Reading the interface of a minibinder against a helix-turn-helix protein

The starting design is an 84-residue minibinder that lays a five-stranded sheet against its target, an HTH cro/C1-type domain-containing protein from Chromatiaceae. All structures and binding outcomes here are computed by a model rather than measured.

The target sequence, possibly one domain of the full protein, is: MSIDLEAIAKAIEADAGEPTPGLRESLAEMAADERSRTHTPEQIALREARAVLGLSQPAFARLIDTPVGTVRDWEQGRFPPPGSALLVARIAREHPEVLRPFLAEGEIGGHS

The starting binder is: MRREPVARVGNQELYVKRDGDRTAVHVVERKPRIAYVEVIFVHLKTLKVRMELFIYSPEQVEEMLDLVESDSFEKVLEFLEENP

Co-folded model of the target and the binder:
């Protein structure tokens, strides 16, 4: 995906109502040195699910009986999560009450 | 009611949201079954800039547009502060 840094700079300055000295240089430095972090639909779904439940990565890993390093790898995009993990993530977002009884076994804030 | 983009560049629409000195620009490119959103976070005083690419499913695109229209910008700005 290509982006037009001048268009971005102009939009920022128009919204601010004034010039922003140094903005174009900062945008150019970011674009030249930066590999964009990419967030896939699966990564977004997992992070949102964990956030809704209020769980750390280790606590979420215990909920789904999965090594914490594996959950970390999924959220970082190193490996795609399996459909079962994505189903749990969907349940967490749409019906968190279904999962909360399973959190009470030593996890933070869970209620059964 | 959806916000209008502040600019159009080819197949891309730009949306801008500012809270004080912090600004996010969303560069949205829609395809039939997916959308690419590049989000550029800028702090107008420090000139700290971050850029992140989000690949949205159709369902997720609708959620993103609703957040932009609902002024739930605080969550975006919290992300910028947590990942300096």
């Amino acid at each position: 995906m290509s982006i037009d840094l001048e268009a971005i700079a102009k939009a920022i300055e128009a919204d601010a109502g004034e010039p922003t000295p140094g903005l174009r240089e900062s945008l150019a430095e970011m674009a030249a040195d930066e590999r964009s972090r990419t967030h896939t639909p699966e990564q977004i779904a997992l992070r949102e699910a964990r956030a809704v439940l209020g769980l750390s990565q280790p606590a979420f890993a215990r909920l789904i009986d999965t090594p914490v390093g594996t959950v970390r790898d999924w959220e970082q995009g190193r490996f795609p999560p399996p459909g079962s993990a994505l189903l749990v993530a969907r349940i967490a977002r749409e019906h968190p009450e279904v999962l909360r009884p399973f959190l009470a076994e030593g996890e933070i804030g869970g209620h059964s | 009611m959806r916000r209008e983009p502040v600019a159009r560049v080819g197949n891309q629409e730009l949306y801008v949201k500012r809270d004080g000195d912090r600004t996010a620009v969303h560069v949205v490119e829609r395809k039939p079954r997916i959308a690419y959103v590049e989000v550029i976070f800028v702090h107008l005083k420090t000139l700290k800039v971050r850029m992140e690419l989000f690949i949205y499913s159709p369902e997720q695109v609708e959620e993103m547009l609703d957040l932009v229209e609902s002024d739930s910008f605080e969550k975006v700005l919290e992300f910028l502060e947590e990942n300096p």

The binder's Leu14, Val16, Thr23, Val25, Val27, Ile40 and Val42 cover a mostly nonpolar part of the target that includes Ala7, Ile8, Ala11, Ile12, Leu23 and Met30. Binder Arg18 forms a salt bridge with target Asp15, and binder Tyr36 and Glu38 lie against target Met1. In the fifth strand, binder Val49 and Met51 meet target Met30, while Leu53 and Ile55 pair, backbone to backbone, with the target stretch from Arg37 to His39.

Each trial makes one or more substitutions in the best binder so far, called the parent, and is compared with it.

Trial 1 is H43D, and the variant shows essentially unchanged predicted binding. Neither histidine nor aspartate at this fourth-strand position holds a contact with the target, which probably explains why the new negative charge matters little. The neighbouring binder Val42 loses touch with target Leu23, and the parent is kept.

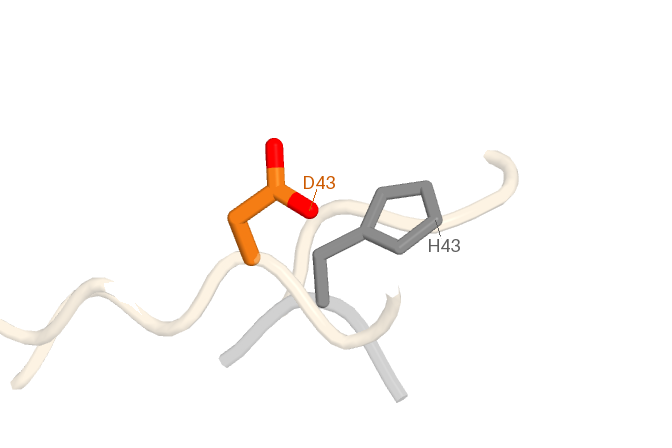
Close-up of H43D, with no target residue near enough to draw; the close-ups show old side chains in gray, new ones in orange and target residues in blue. Throughout, dashed lines are the polar contacts of just the one model drawn; the text goes by what most predictions agree on, which may be fewer bonds.

Trial 2, E29F, seems to do nothing for predicted binding. Binder Glu29, in the third strand, only grazes target Met1, and phenylalanine finds no lasting partner. A large hydrophobic group offers little unless it has a surface to lie against. The parent stays.

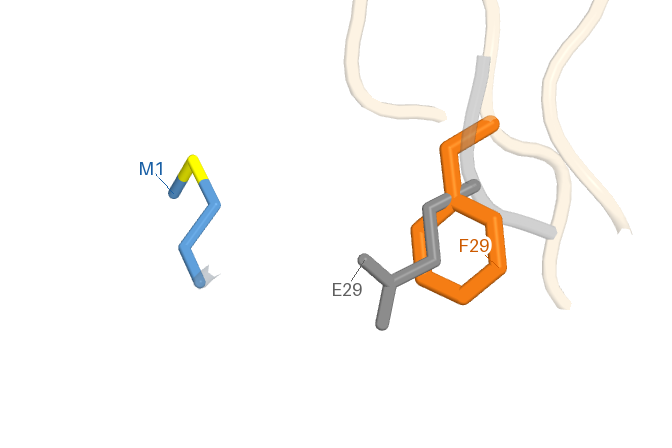
Close-up of E29F beside target Met1.

Trial 3 is E29P, which confers no real change in modelled binding relative to the parent. Proline also makes no stable contact, and nearby binder Val27 comes away from target Met1 and Ile8. Even a residue that restricts the backbone is tolerated, suggesting that little depends on position 29. The substitution is not kept.

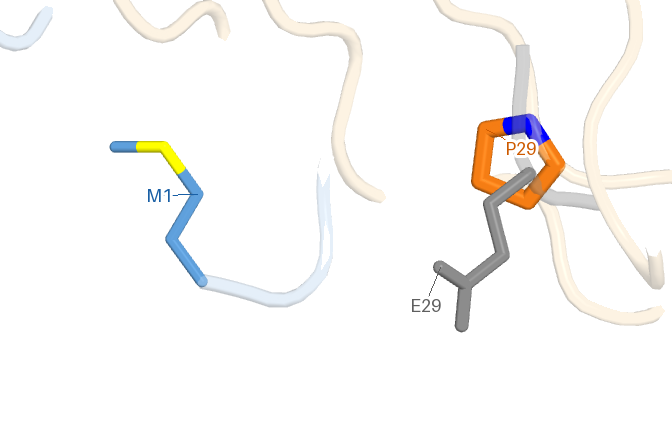
Close-up of E29P beside target Met1.

Trial 4 is E29R+E38D, and the model says the interface stays about as strong. Binder Arg29 now rests on target Met1. In the fourth strand, the shorter Asp38 keeps the glutamate's contact with target Ile3 but loses Met1. The effects may cancel or both be small, and neither substitution is carried forward.

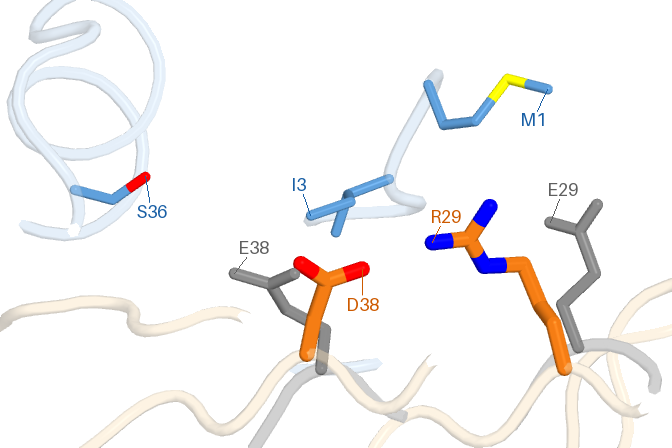
Close-up of E29R+E38D with target Met1, Ile3 and Ser36.

Under V25I, in trial 5, the interface is expected to become neither stronger nor weaker. Isoleucine lies on target Ile8 and Ile12, just as valine does at this third-strand position. Both side chains are branched and nonpolar, and the extra carbon reaches no new partner. The parent retains valine.

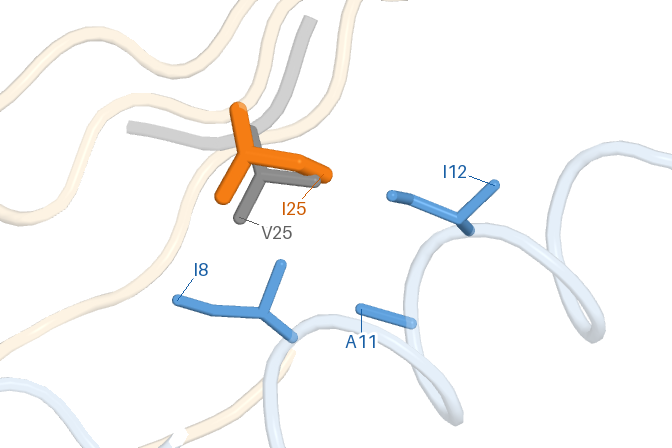
Close-up of V25I with target Ile8, Ala11 and Ile12.

Trial 6 is L53Y, and the variant shows improved predicted binding. Tyrosine preserves the fifth strand's backbone hydrogen bonds to target Arg37 and His39 and its packing on Thr38, and it also reaches target Met1. Aromatic rings pair well with methionine, so this added contact is a plausible source of the gain, although binder Ser57, Glu59 and Glu63 pick up contacts too. The L53Y design becomes the parent.

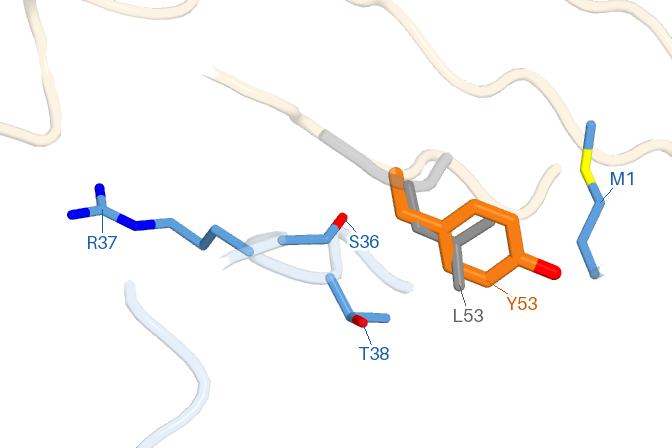
Close-up of L53Y with target Met1, Ser36, Arg37 and Thr38.

Trial 7, F79M, seems to hurt predicted binding. In the parent, Phe79 of the binder's second helix lies against target His39 and Arg47, both good partners for a flat ring. Flexible methionine holds neither. The binder shifts, bringing its Ile34 onto target Glu48, Ala51 and Val52 while giving up contacts with target Ser36. Phenylalanine is retained.

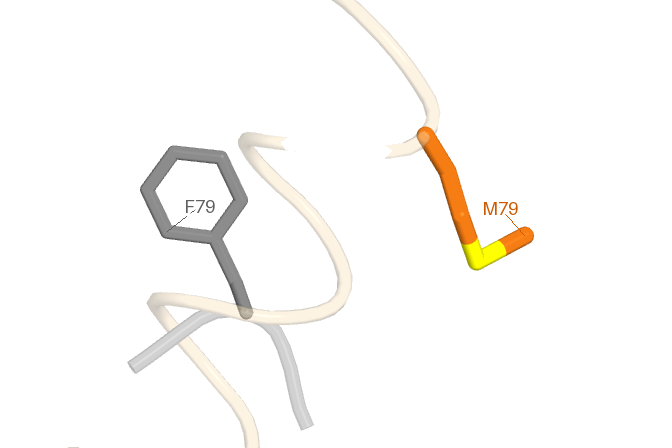
Close-up of F79M, with the old binder laid onto the new pose and no target residue near enough to draw.

Trial 8 is Y53H, which confers diminished modelled binding compared with the parent. Histidine keeps the backbone pairing and adds a hydrogen bond to target Ser36, but no longer touches target Met1. Leucine also misses Met1, so both comparisons fit the idea that tyrosine's reach is what counts here. Tyr53 stays.

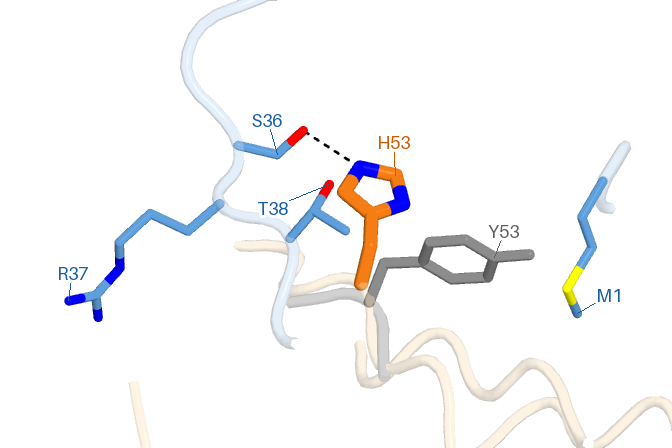
Close-up of Y53H with target Met1, Ser36, Arg37 and Thr38.

Trial 9 is Q12E+S57G, and the model says the pair weakens the interface. Binder Gln12, in the second strand, hydrogen-bonds to the backbone of target Ser2, whereas glutamate, which lacks the amide donor, merely brushes that residue. Glycine at loop position 57 loses the serine's contact with target Pro41, and the pose moves. Either substitution could be responsible, and both are dropped.

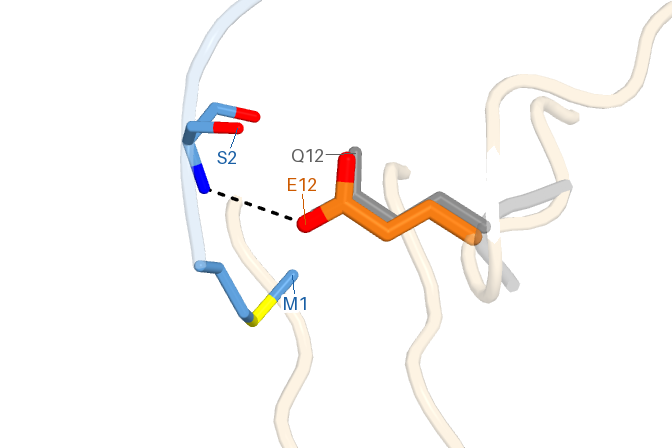
Close-up of Q12E with target Met1 and Ser2, the old binder laid onto the new pose.

Under F54Y+N83L, in trial 10, the interface is expected to become weaker. In the parent, fifth-strand Phe54 sits on target His39 and Ile44, and Asn83, near the binder's end, hydrogen-bonds to target Arg47. Neither replacement holds a contact, and the binder moves much as it does with F79M. The tyrosine hydroxyl may fit poorly, and leucine's side chain cannot hydrogen-bond, but the effects cannot be separated. The parent stands.

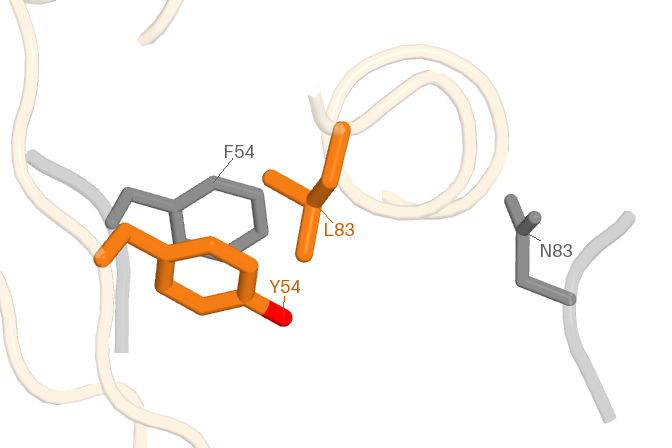
Close-up of F54Y+N83L, with the old binder laid onto the new pose and no target residue near enough to draw.

Trial 11 is T23V, and the variant shows about the same predicted binding. Valine has nearly the shape of threonine, with a methyl in place of the hydroxyl, and rests on the same target residue, Ile12. Shape appears to matter more than polarity at this third-strand site. The parent keeps Thr23.

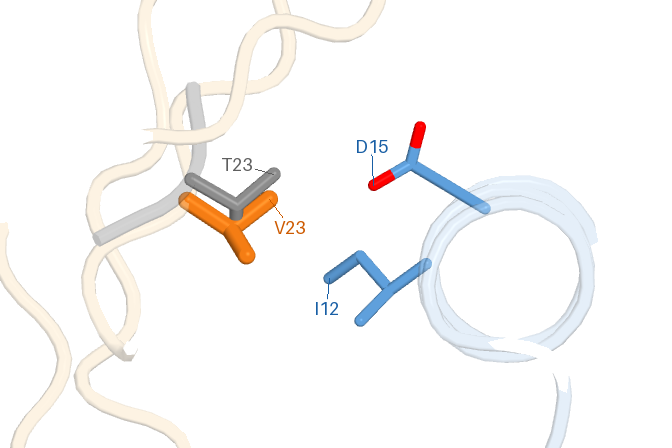
Close-up of T23V with target Ile12 and Asp15.

Trial 12, F79E, seems to hurt binding in the prediction. Glutamate could in principle pair with target Arg47, but it holds neither that residue nor His39, and binder Ile34 again moves onto target Glu48 and Ala51. Since a nonpolar and a charged replacement both fare worse, the ring itself is probably what this pose needs. Phe79 remains.

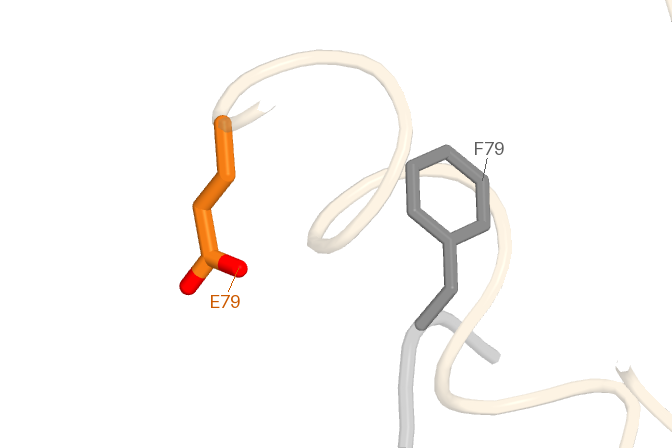
Close-up of F79E, with the old binder laid onto the new pose and no target residue near enough to draw.

Trial 13 is V27P+I55F, which confers greatly diminished predicted binding next to the parent. The model cannot place this binder with confidence, so there are no new contacts to read. In the parent, Val27 covers target Met1 and Ile8, while Ile55 lies on target Thr38 and Pro41 and pairs with the His39 backbone. Proline may disrupt the third strand, or phenylalanine may crowd its site. Both are discarded.

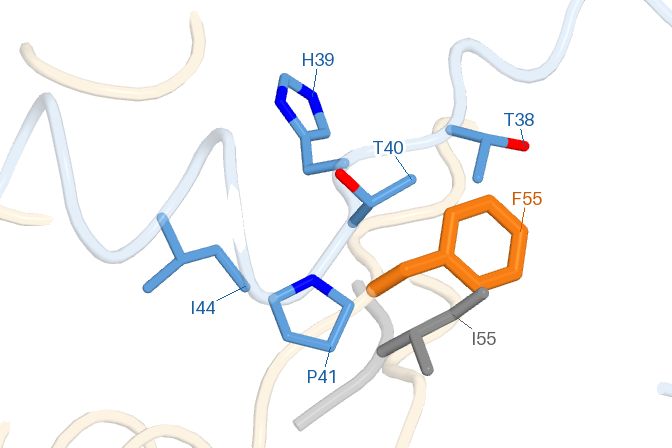
Close-up of I55F, with the variant laid onto the earlier design's pose near target Thr38, His39, Thr40, Pro41 and Ile44.

Trial 14 is N83Y, and the model says it leaves the strength of the interface about the same. Tyrosine still lies against target Arg47, but hydrogen-bonds to target Glu75 instead, packing on it as well. This looks like an even exchange, and the parent is unchanged.

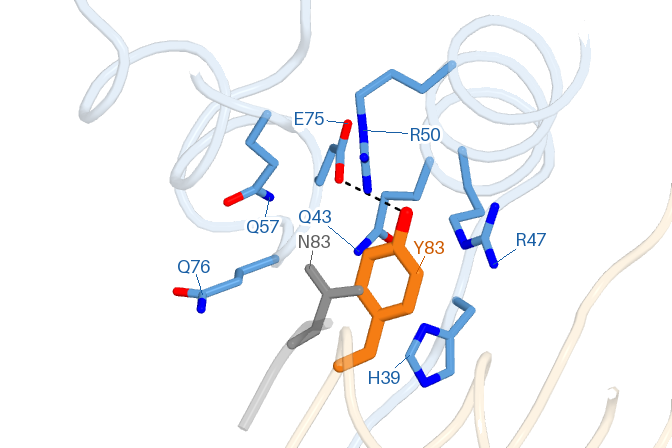
Close-up of N83Y with target residues including Arg47, Arg50 and Glu75.

Under V49A, in trial 15, the interface is expected to become stronger. Valine at this fifth-strand position touches target Ser26 and Met30, and alanine touches only Met30. The pose shifts: binder Ile34 settles on target Ala51 and Val52, and binder Tyr36 hydrogen-bonds to target Glu48, while contacts with target Ser36 and His39 are lost.

The smaller side chain may let the sheet seat more comfortably. A similar shift accompanies poorer predictions in trials 7, 10 and 12, however, so the movement alone does not explain the gain. V49A joins L53Y in the new parent.

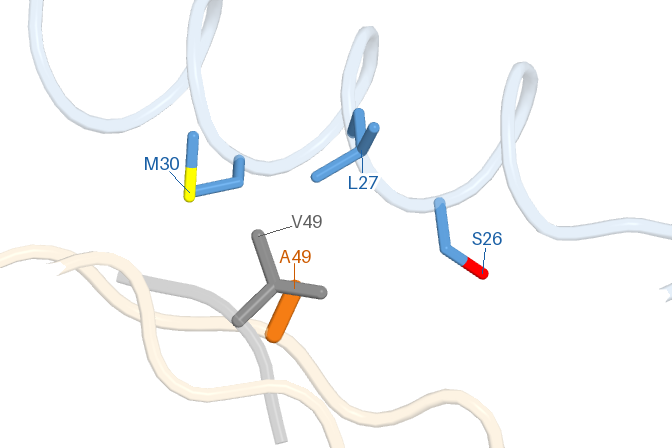
Close-up of V49A with target Ser26, Leu27 and Met30.

Trial 16 is I55M, and the variant shows reduced predicted binding. In the parent's new pose, Ile55 lies against target Arg47 and Glu48, and methionine touches the same residues. The contacts therefore do not explain the loss, though branched isoleucine is generally stiffer and better suited to a strand. Ile55 stays.

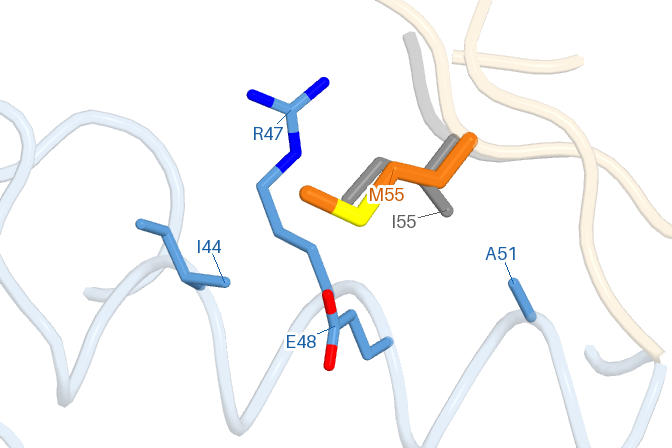
Close-up of I55M with target Ile44, Arg47, Glu48 and Ala51.

Trial 17, I34E, seems to hurt predicted binding badly. Binder Ile34 reaches from a loop onto target Ala51 and Val52. Glutamate makes no lasting contact, as might be expected for a charge facing nonpolar side chains near target Glu48. Binder Tyr36 loses Glu48 and binder Ile55 loses target Arg47, while Tyr53 regains its earlier pairing with target Arg37. Ile34 thus appears to anchor the new pose, and it is retained.

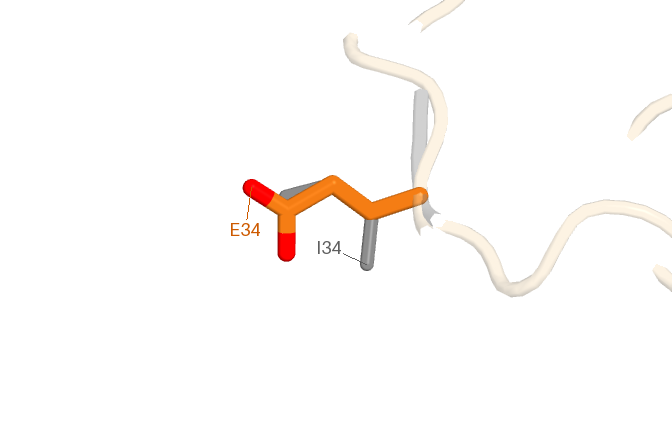
Close-up of I34E, with the old binder laid onto the new pose and no target residue near enough to draw.

Trial 18 is E38A+V61A, which confers improved modelled binding over the parent. Binder Ala38 keeps the glutamate's contact with target Met1 but gives up Ile3. Position 61, in the binder's first helix, has no stable target contact before or after. Elsewhere, binder Tyr53 gains packing on target Met1, and binder Ala49 on target Ser26. Removing a charge from nonpolar surroundings may help, as the E38D of trial 4 leaves that charge in place, but neither alanine is tested alone. Both are carried forward.

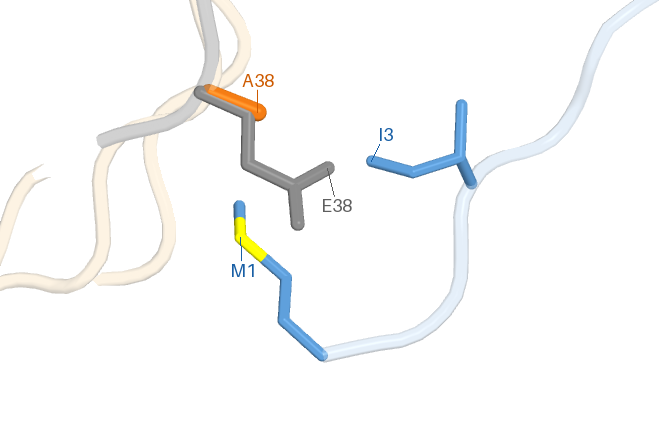
Close-up of E38A with target Met1 and Ile3.

The best design overall carries E38A+V49A+L53Y+V61A. It is predicted to bind far better than the start, and its interface is modelled with confidence.

Its sequence is: MRREPVARVGNQELYVKRDGDRTAVHVVERKPRIAYVAVIFVHLKTLKARMEYFIYSPEQAEEMLDLVESDSFEKVLEFLEENP

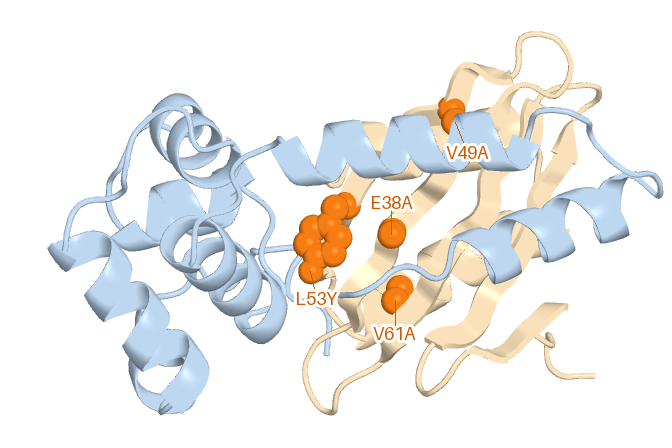
The whole final complex, with the target in pale blue, the binder in pale orange and the side chains that differ from the start as orange spheres.

Against this target, the predictions favor a largely nonpolar sheet over target Ile8, Ile12, Leu23 and Met30. Binder Leu14, Val25, Val27, Ile40, Val42 and Met51 supply that face, although most are not varied here. At its edge, binder Gln12 bonds to the backbone of target Ser2, and binder Arg18 pairs with target Asp15.

They also favor tyrosine at binder position 53, reaching target Met1, and a small alanine at 49, facing target Ser26 and Met30. Alanine at 38 is supported only together with alanine at 61. In the resulting pose, a nonpolar Ile34 covers target Ala51 and Val52, Tyr36 hydrogen-bonds to target Glu48, and a branched Ile55 lies on target Ile44, Arg47 and Glu48.

The predictions argue against glutamate at binder position 34, histidine at 53, methionine at 55 and, above all among the paired substitutions, V27P+I55F. They disfavor replacing Phe79 with methionine or glutamate, though that evidence comes from the earlier pose. Binder positions 29 and 43 accept the residues tried with little predicted effect, as do 23 and 25 when the replacement has a similar shape.